Engineer: What surface does this 64-residue minibinder cover on its target, a DUF3788 domain-containing protein from Bacillota?

Target: MGIRMLNRNSTPTEEEIFDFIGVEAKLLFEEFEQDLIKNYHMQKELRFPFGNNYGWGYKYSHKTKHLCYVFFESDEINVMLQISSKDKEKLTEVINGGLPSTKRLWENKYPCSDGGWINYKPKATEDIKEIMRLLAFKKKPVVN

Starting binder: NFSSEELEDLVERNKKAVQMLIDAIRKDPGKLVGVQLYLMDEYDLTDEEMDALLQYAKKIVKNQ

Analyst: A patch made mostly of strands and loops, mixing aromatic, polar and positively charged side chains. All structures and binding changes here are computational predictions, not observations.

Engineer: In the first trial, does mutating the binder with Gly34→Ala + Asp44→Trp improve binding, or is it a liability?

Analyst: It's a predicted liability, so the start remains the running best. Position 34 lies in helix 2 and 44 in a loop, but neither design docks reliably, so contacts can't explain it.

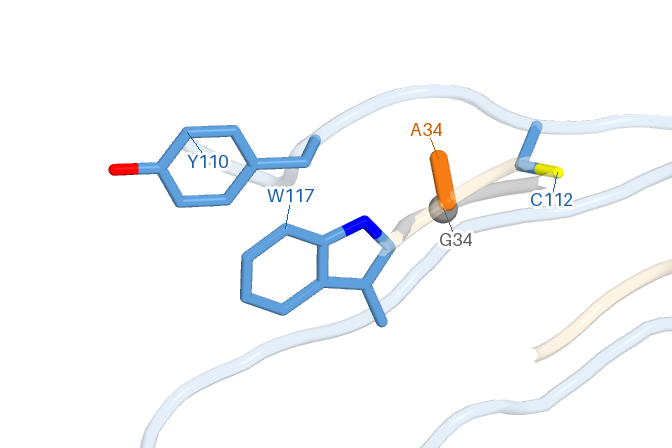
Gly34→Ala near target Tyr110, Cys112 and Trp117, with the old side chain gray, the new orange and target residues blue. These views use one predicted model apiece and draw its polar contacts as dashes; only those that persist from model to model count as bonds in the text.

Engineer: What's your best estimate: does Val35→Ala + Tyr38→Phe strengthen, weaken or preserve binding?

Analyst: Strengthens, by this prediction, and both mutations carry forward. The binder now has a defined placement, with helix 2's Ala35 grazing target Cys112 and its Phe38 resting against target Ser113. Trimming a branch or a hydroxyl may let the helix settle.

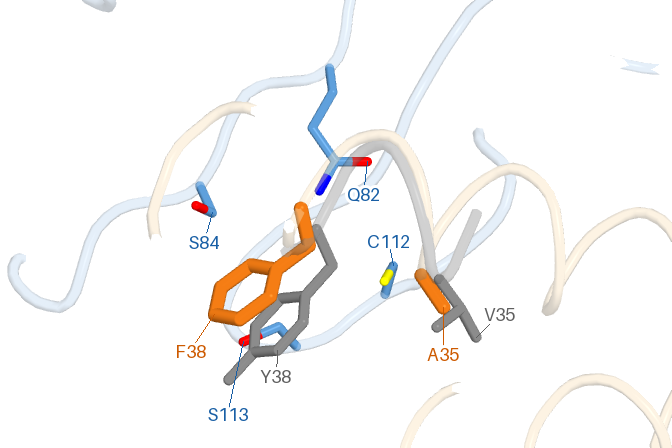
Val35→Ala + Tyr38→Phe near target Cys112 and Ser113.

Engineer: Would Leu37→Met + Asp41→Leu strengthen the binder's grip?

Analyst: No, the predicted grip is far weaker, with no reliable placement. Binder Leu37 nestles among target Phe50, Tyr69, Met80, Gln82 and Trp117, while binder Asp41 pairs with target Lys138. Leucine cannot replace that salt bridge, which may contribute.

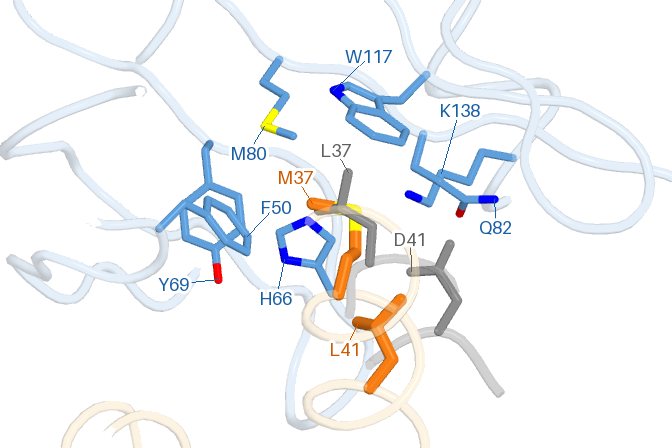
Leu37→Met + Asp41→Leu near target Phe50, Trp117 and Lys138.

Engineer: How does Leu37→Glu + Met40→Ala + Asp47→Glu affect the thermodynamic favourability of binding?

Analyst: It drops sharply in the model, and docking becomes uncertain. Glu37 would put charge in a largely hydrophobic site, and Ala40 lacks methionine's reach to target Phe50, His66 and Tyr69. Lengthening Asp47, in binder helix 3, may also disturb its salt bridges to target Arg47 and Lys59.

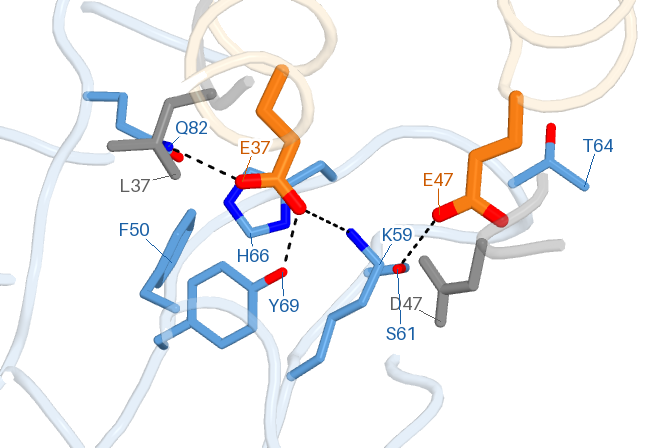
Leu37→Glu + Asp47→Glu near target Phe50, Lys59 and Tyr69.

Engineer: Is the Ala35→Ile + Met40→Arg variant a stronger binder than the running best, or a weaker one?

Analyst: A much weaker one, as predicted, with no settled position. Isoleucine may crowd target Cys112, while arginine brings charge to the aromatic patch that binder Met40 covers.

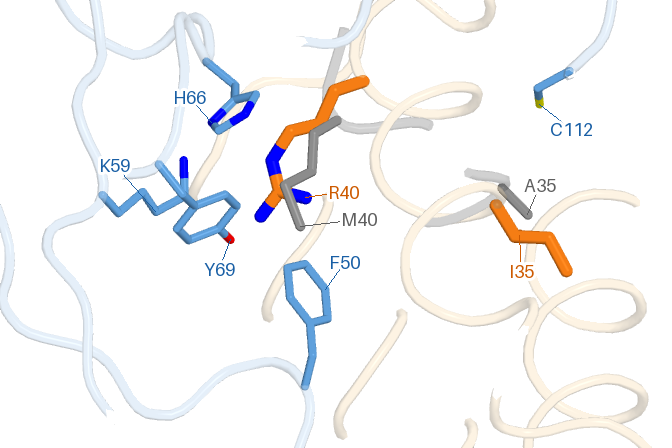
Ala35→Ile + Met40→Arg near target Phe50, His66 and Cys112.

Engineer: Tell me what Ser4→Pro + Asp47→Glu does to affinity.

Analyst: It greatly lowers predicted affinity and leaves the placement unresolved. Binder Ser4 has no lasting target contact, but proline could alter helix 1. Glu47 keeps its charge, yet may be too long for the existing salt bridges.

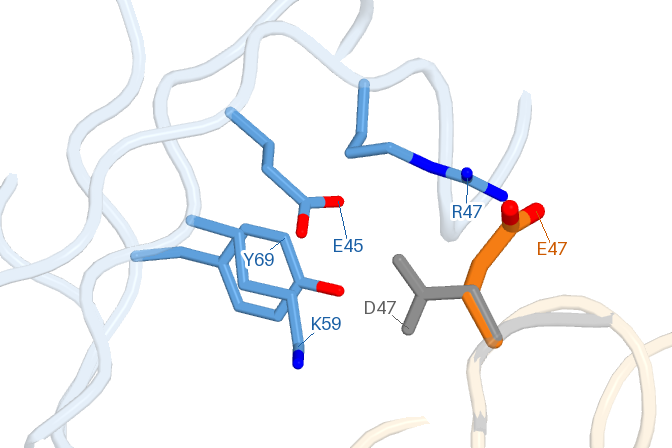
Asp47→Glu, overlaid on the earlier pose, near target Arg47 and Lys59.

Engineer: Does Phe38→Pro + Asp47→Tyr improve binding, or is it a liability?

Analyst: It's a severe predicted liability, without dependable docking. Proline removes the ring lying against target Ser113 and may kink helix 2, while tyrosine gives up the charge that pairs with target Arg47 and Lys59.

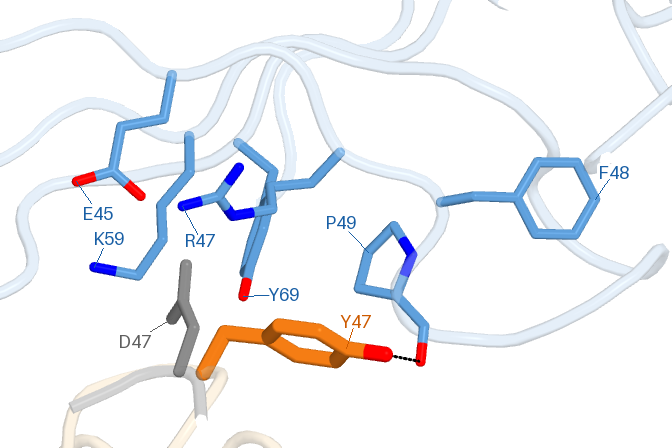
Asp47→Tyr near target Arg47 and Lys59.

Engineer: By your estimate, does Arg13→Lys + Ile22→Val + Leu37→Gly strengthen, weaken or preserve binding?

Analyst: Strengthens it greatly, by this prediction, giving a new running best. Positions 13 and 22, in helix 1, make no steady target contact before or after. Gly37 surrenders leucine's packing and only brushes target His66 and Gln82, but the binder shifts. Its Lys31 now lies against target Trp117, and its Leu32 meets target Phe50 and hydrogen bonds, backbone to backbone, with target Gly51. Removing bulk may permit this seating, though the trial doesn't isolate Gly37.

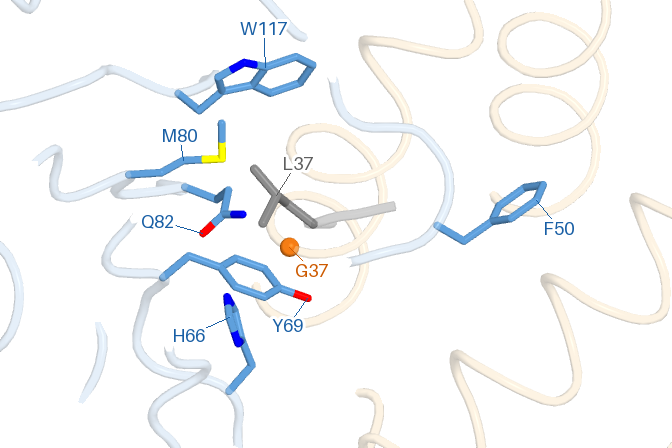
Leu37→Gly near target Phe50, His66, Gln82 and Trp117.

Engineer: Would Asp28→Gly + Lys31→Gln tighten the grip?

Analyst: No, the modelled grip weakens. Binder loop residue 28 loses its faint touch on target Tyr110, and Gln31 keeps target Trp117 but loses Tyr110. Backbone bonds to target Gly51 also go. Lysine's long, positively charged side chain may suit those rings better.

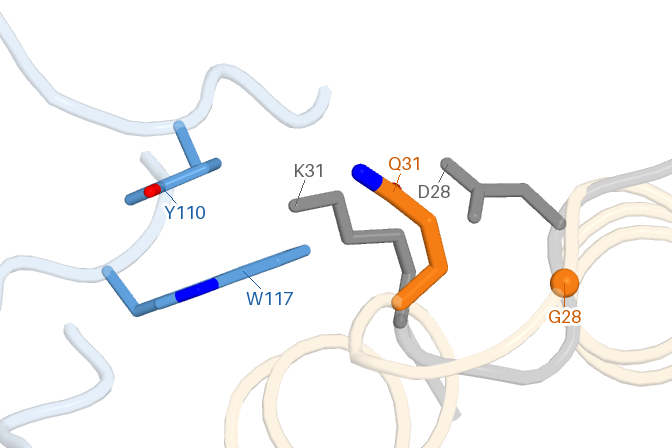
Asp28→Gly + Lys31→Gln near target Tyr110 and Trp117.

Engineer: How is the favourability of binding affected by Gly34→Leu + Gly37→Tyr?

Analyst: It goes down in the prediction. Both glycines touch the target only lightly, whereas Leu34 presses on target Trp117 and Tyr37 meets target Phe50, His66 and Gln82 and hydrogen bonds to Tyr69. But the binder shifts, and its Lys31 and Leu32 lose their aromatic partners, apparently outweighing those gains.

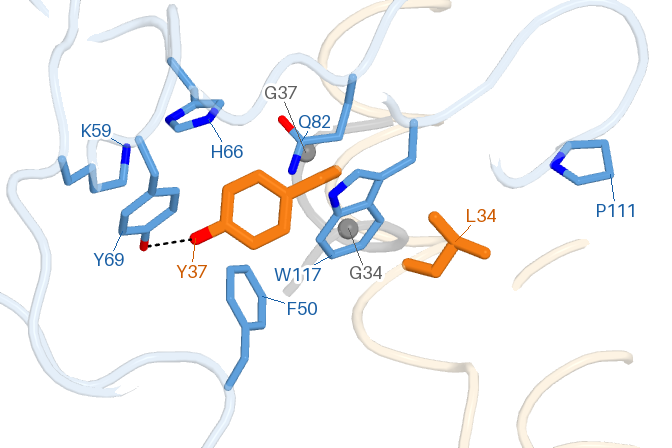
Gly34→Leu + Gly37→Tyr near target Phe50, Tyr69 and Trp117.

Engineer: Which describes Asp44→Glu + Lys58→Gln: stronger than the running best, or weaker?

Analyst: Neither; it's predicted to bind about equally and isn't kept. Glu44 retains the salt bridge to target Lys86 and adds one to Lys65, while Gln58 still leans on target Phe50. Lost contacts with target Ser61 and Thr64 may offset the gain.

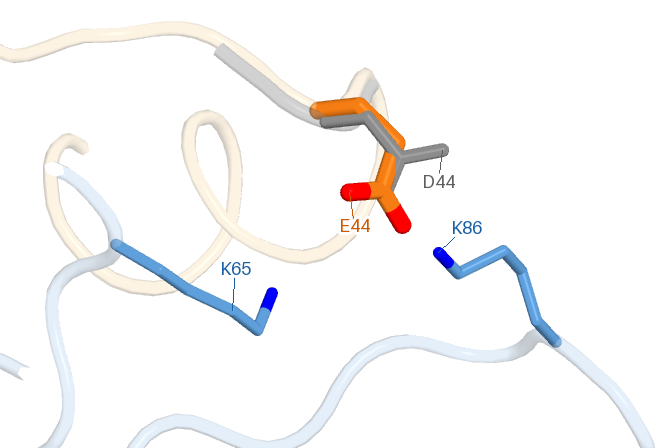
Asp44→Glu near target Lys65 and Lys86.

Engineer: Tell me what Gly37→Ala + Phe38→Tyr does to affinity.

Analyst: It lowers computed affinity steeply, and no clear placement survives. Binder Phe38 fits against target Ile83, Ser84, Cys112, Gly115 and Trp117. There may be no room for an added hydroxyl there, or for a methyl at 37.

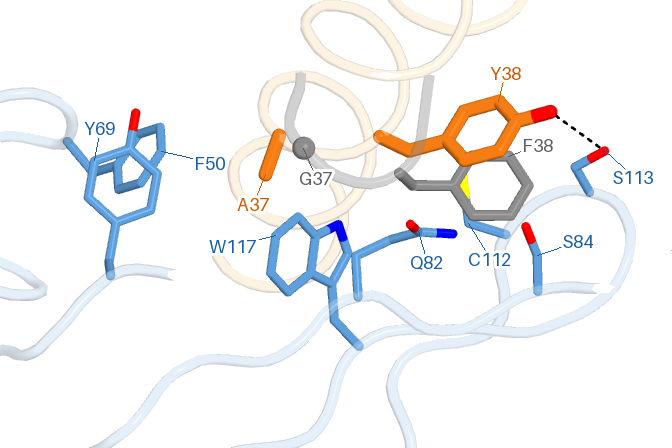
Gly37→Ala + Phe38→Tyr near target Gln82, Ser84 and Trp117.

Engineer: Is Lys31→Glu + Gln36→Val + Glu42→Lys an improvement or a liability?

Analyst: A major predicted liability. The binder shifts, and all three helix 2 positions disengage: 31 from target Tyr110 and Trp117, 36 from target Phe50's backbone, and 42 from target Ser84 and Ser85. Valine's side chain cannot hydrogen bond as glutamine's does, and either charge reversal may add to the cost.

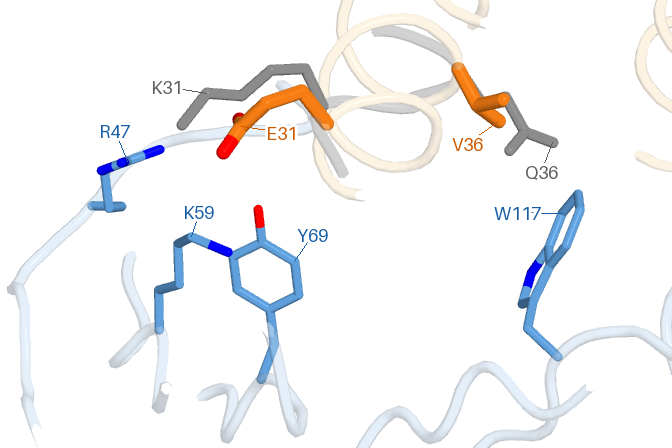
Lys31→Glu + Gln36→Val near target Tyr69 and Trp117, with the old binder overlaid on the new pose.

Engineer: Do you estimate that Met40→Tyr + Asp47→Arg strengthens, weakens or preserves binding?

Analyst: Weakens it greatly, by this prediction. Tyr40 keeps contact with target His66 and adds Lys59. Binder Arg47 trades aspartate's bonds to target Lys59, Ser61 and Thr64 for a salt bridge to target Glu45, beside the target's own Arg47, which probably repels it.

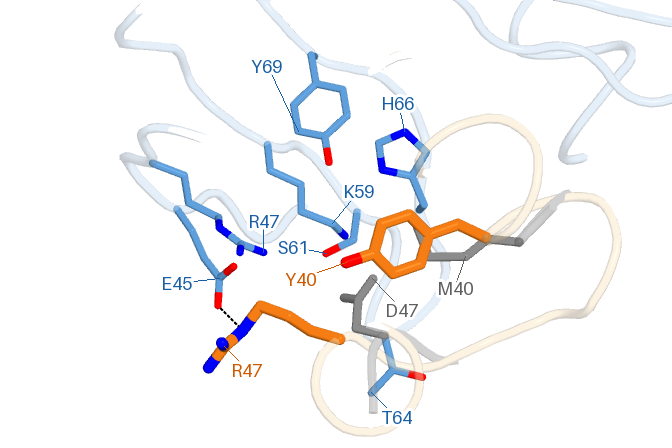
Met40→Tyr + Asp47→Arg near target Glu45, Arg47, Lys59 and His66.

Engineer: Would Gly30→Ser + Asp41→Thr + Thr46→Gln strengthen the grip?

Analyst: No, the expected grip is far weaker, and docking is unreliable. Binder Gly30 skims the target's Gly51 loop, and binder Thr46 rests on target Thr64, so larger residues may crowd them. Threonine may also fail to reproduce binder Asp41's hydrogen bonds to target Ser84.

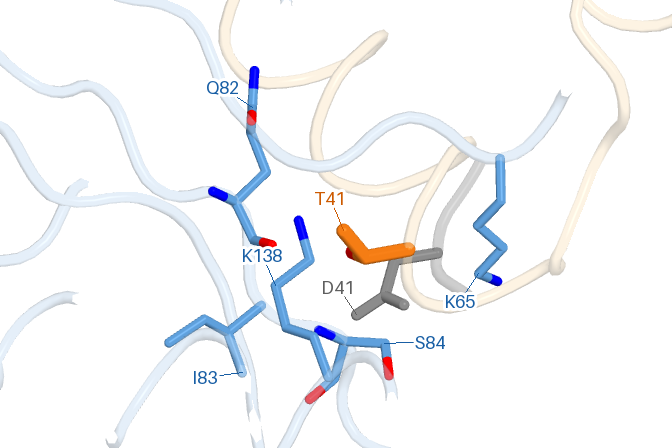
Asp41→Thr, overlaid on the earlier pose, near target Ser84 and Lys138.

Engineer: What happens to the favourability of binding with Ala24→Val + Phe38→Asn?

Analyst: It goes up in the model, and both mutations join the running best. Position 24, in helix 1, stays off the target. Asn38 exchanges some ring packing for hydrogen bonds to the backbone of target Ile83 and Gly116. An amide plausibly suits that exposed backbone, though Val24 may contribute.

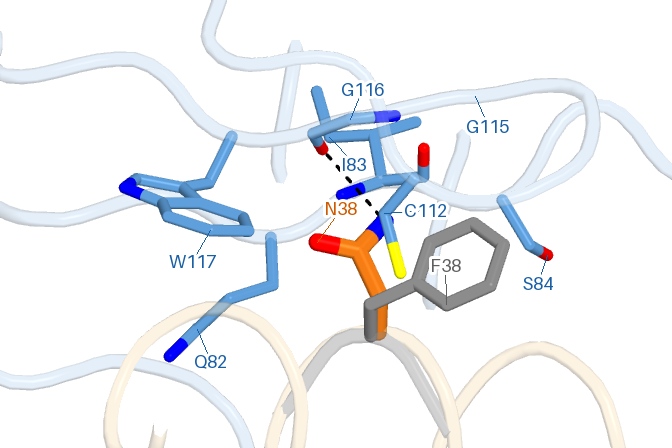
Phe38→Asn near target Gln82, Ile83, Cys112 and Gly116.

Engineer: Does Lys31→Thr + Asp44→Ile + Leu45→Thr make a stronger binder or a weaker one?

Analyst: A far weaker one, by prediction, with no trustworthy placement. Thr31 probably cannot span target Tyr110 and Trp117 as lysine does. Ile44 cannot keep the salt bridge to target Lys65, which binder Leu45 only grazes.

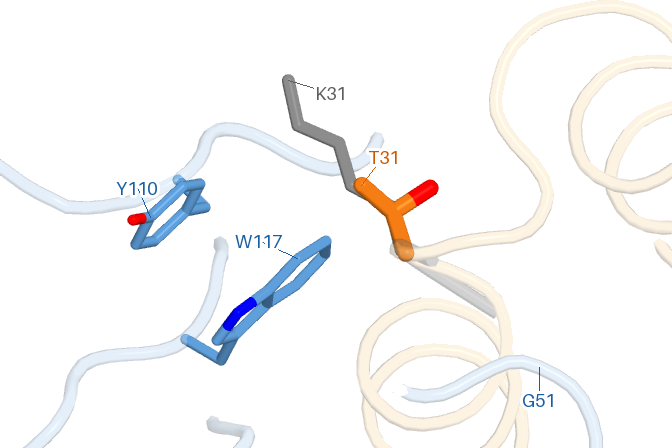
Lys31→Thr, overlaid on the earlier pose, near target Tyr110 and Trp117.

Engineer: Tell me what Asp41→Thr + Asp44→Tyr + Lys58→Val does to affinity.

Analyst: It lowers predicted affinity sharply, leaving the docking uncertain. The binder loses two acids near target Lys65, Lys86 and Lys138, and its Val58 may fall short of target Phe50. Any of these could matter.

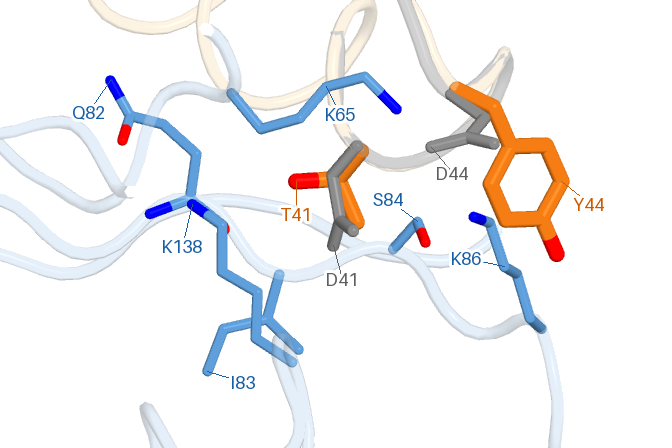
Asp41→Thr + Asp44→Tyr, overlaid on the earlier pose, near target Lys65, Ser84, Lys86 and Lys138.

Engineer: Which design is best overall?

Analyst: The one carrying Arg13→Lys + Ile22→Val + Ala24→Val + Val35→Ala + Leu37→Gly + Tyr38→Asn. It is predicted to bind far better than the start, with a confidently modelled interface.

Final binder: NFSSEELEDLVEKNKKAVQMLVDVIRKDPGKLVGAQGNLMDEYDLTDEEMDALLQYAKKIVKNQ

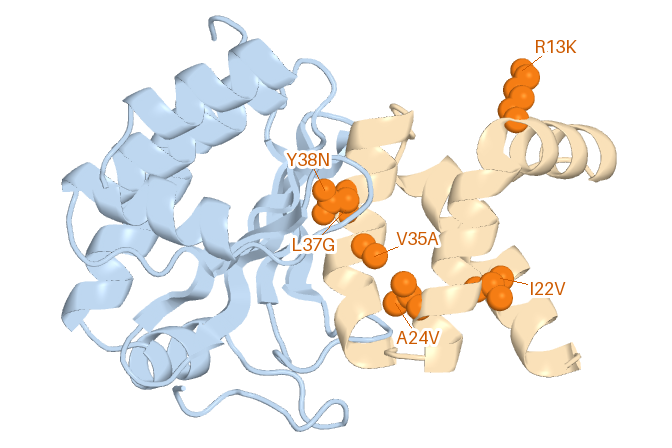
The final complex, with the target pale blue, the binder pale orange and side chains that differ from the start as orange spheres.

Engineer: What does this target want from a binder?

Analyst: The predictions favor a closely seated helix 2, with small residues at 34, 35 and 37. Binder Lys31 lies across target Tyr110 and Trp117, while hydrophobic binder Leu32 and Val33 pack around the target's Phe50 loop and bond to its Gly51 backbone. At binder position 38, a compact amide reaches the target backbone. Binder Met40 and Lys58 lay long side chains against target His66 and Phe50, respectively.

They also favor acids on the binder: Asp41 at target Ser84, aspartate or glutamate at 44 near target Lys65, and Asp47 at target Lys59 and Ser61. They disfavor removing those charges, lengthening Asp47, replacing Lys31, or adding bulk or proline to helix 2's contact face. Since the mutations come in groups, each single-position preference remains an inference.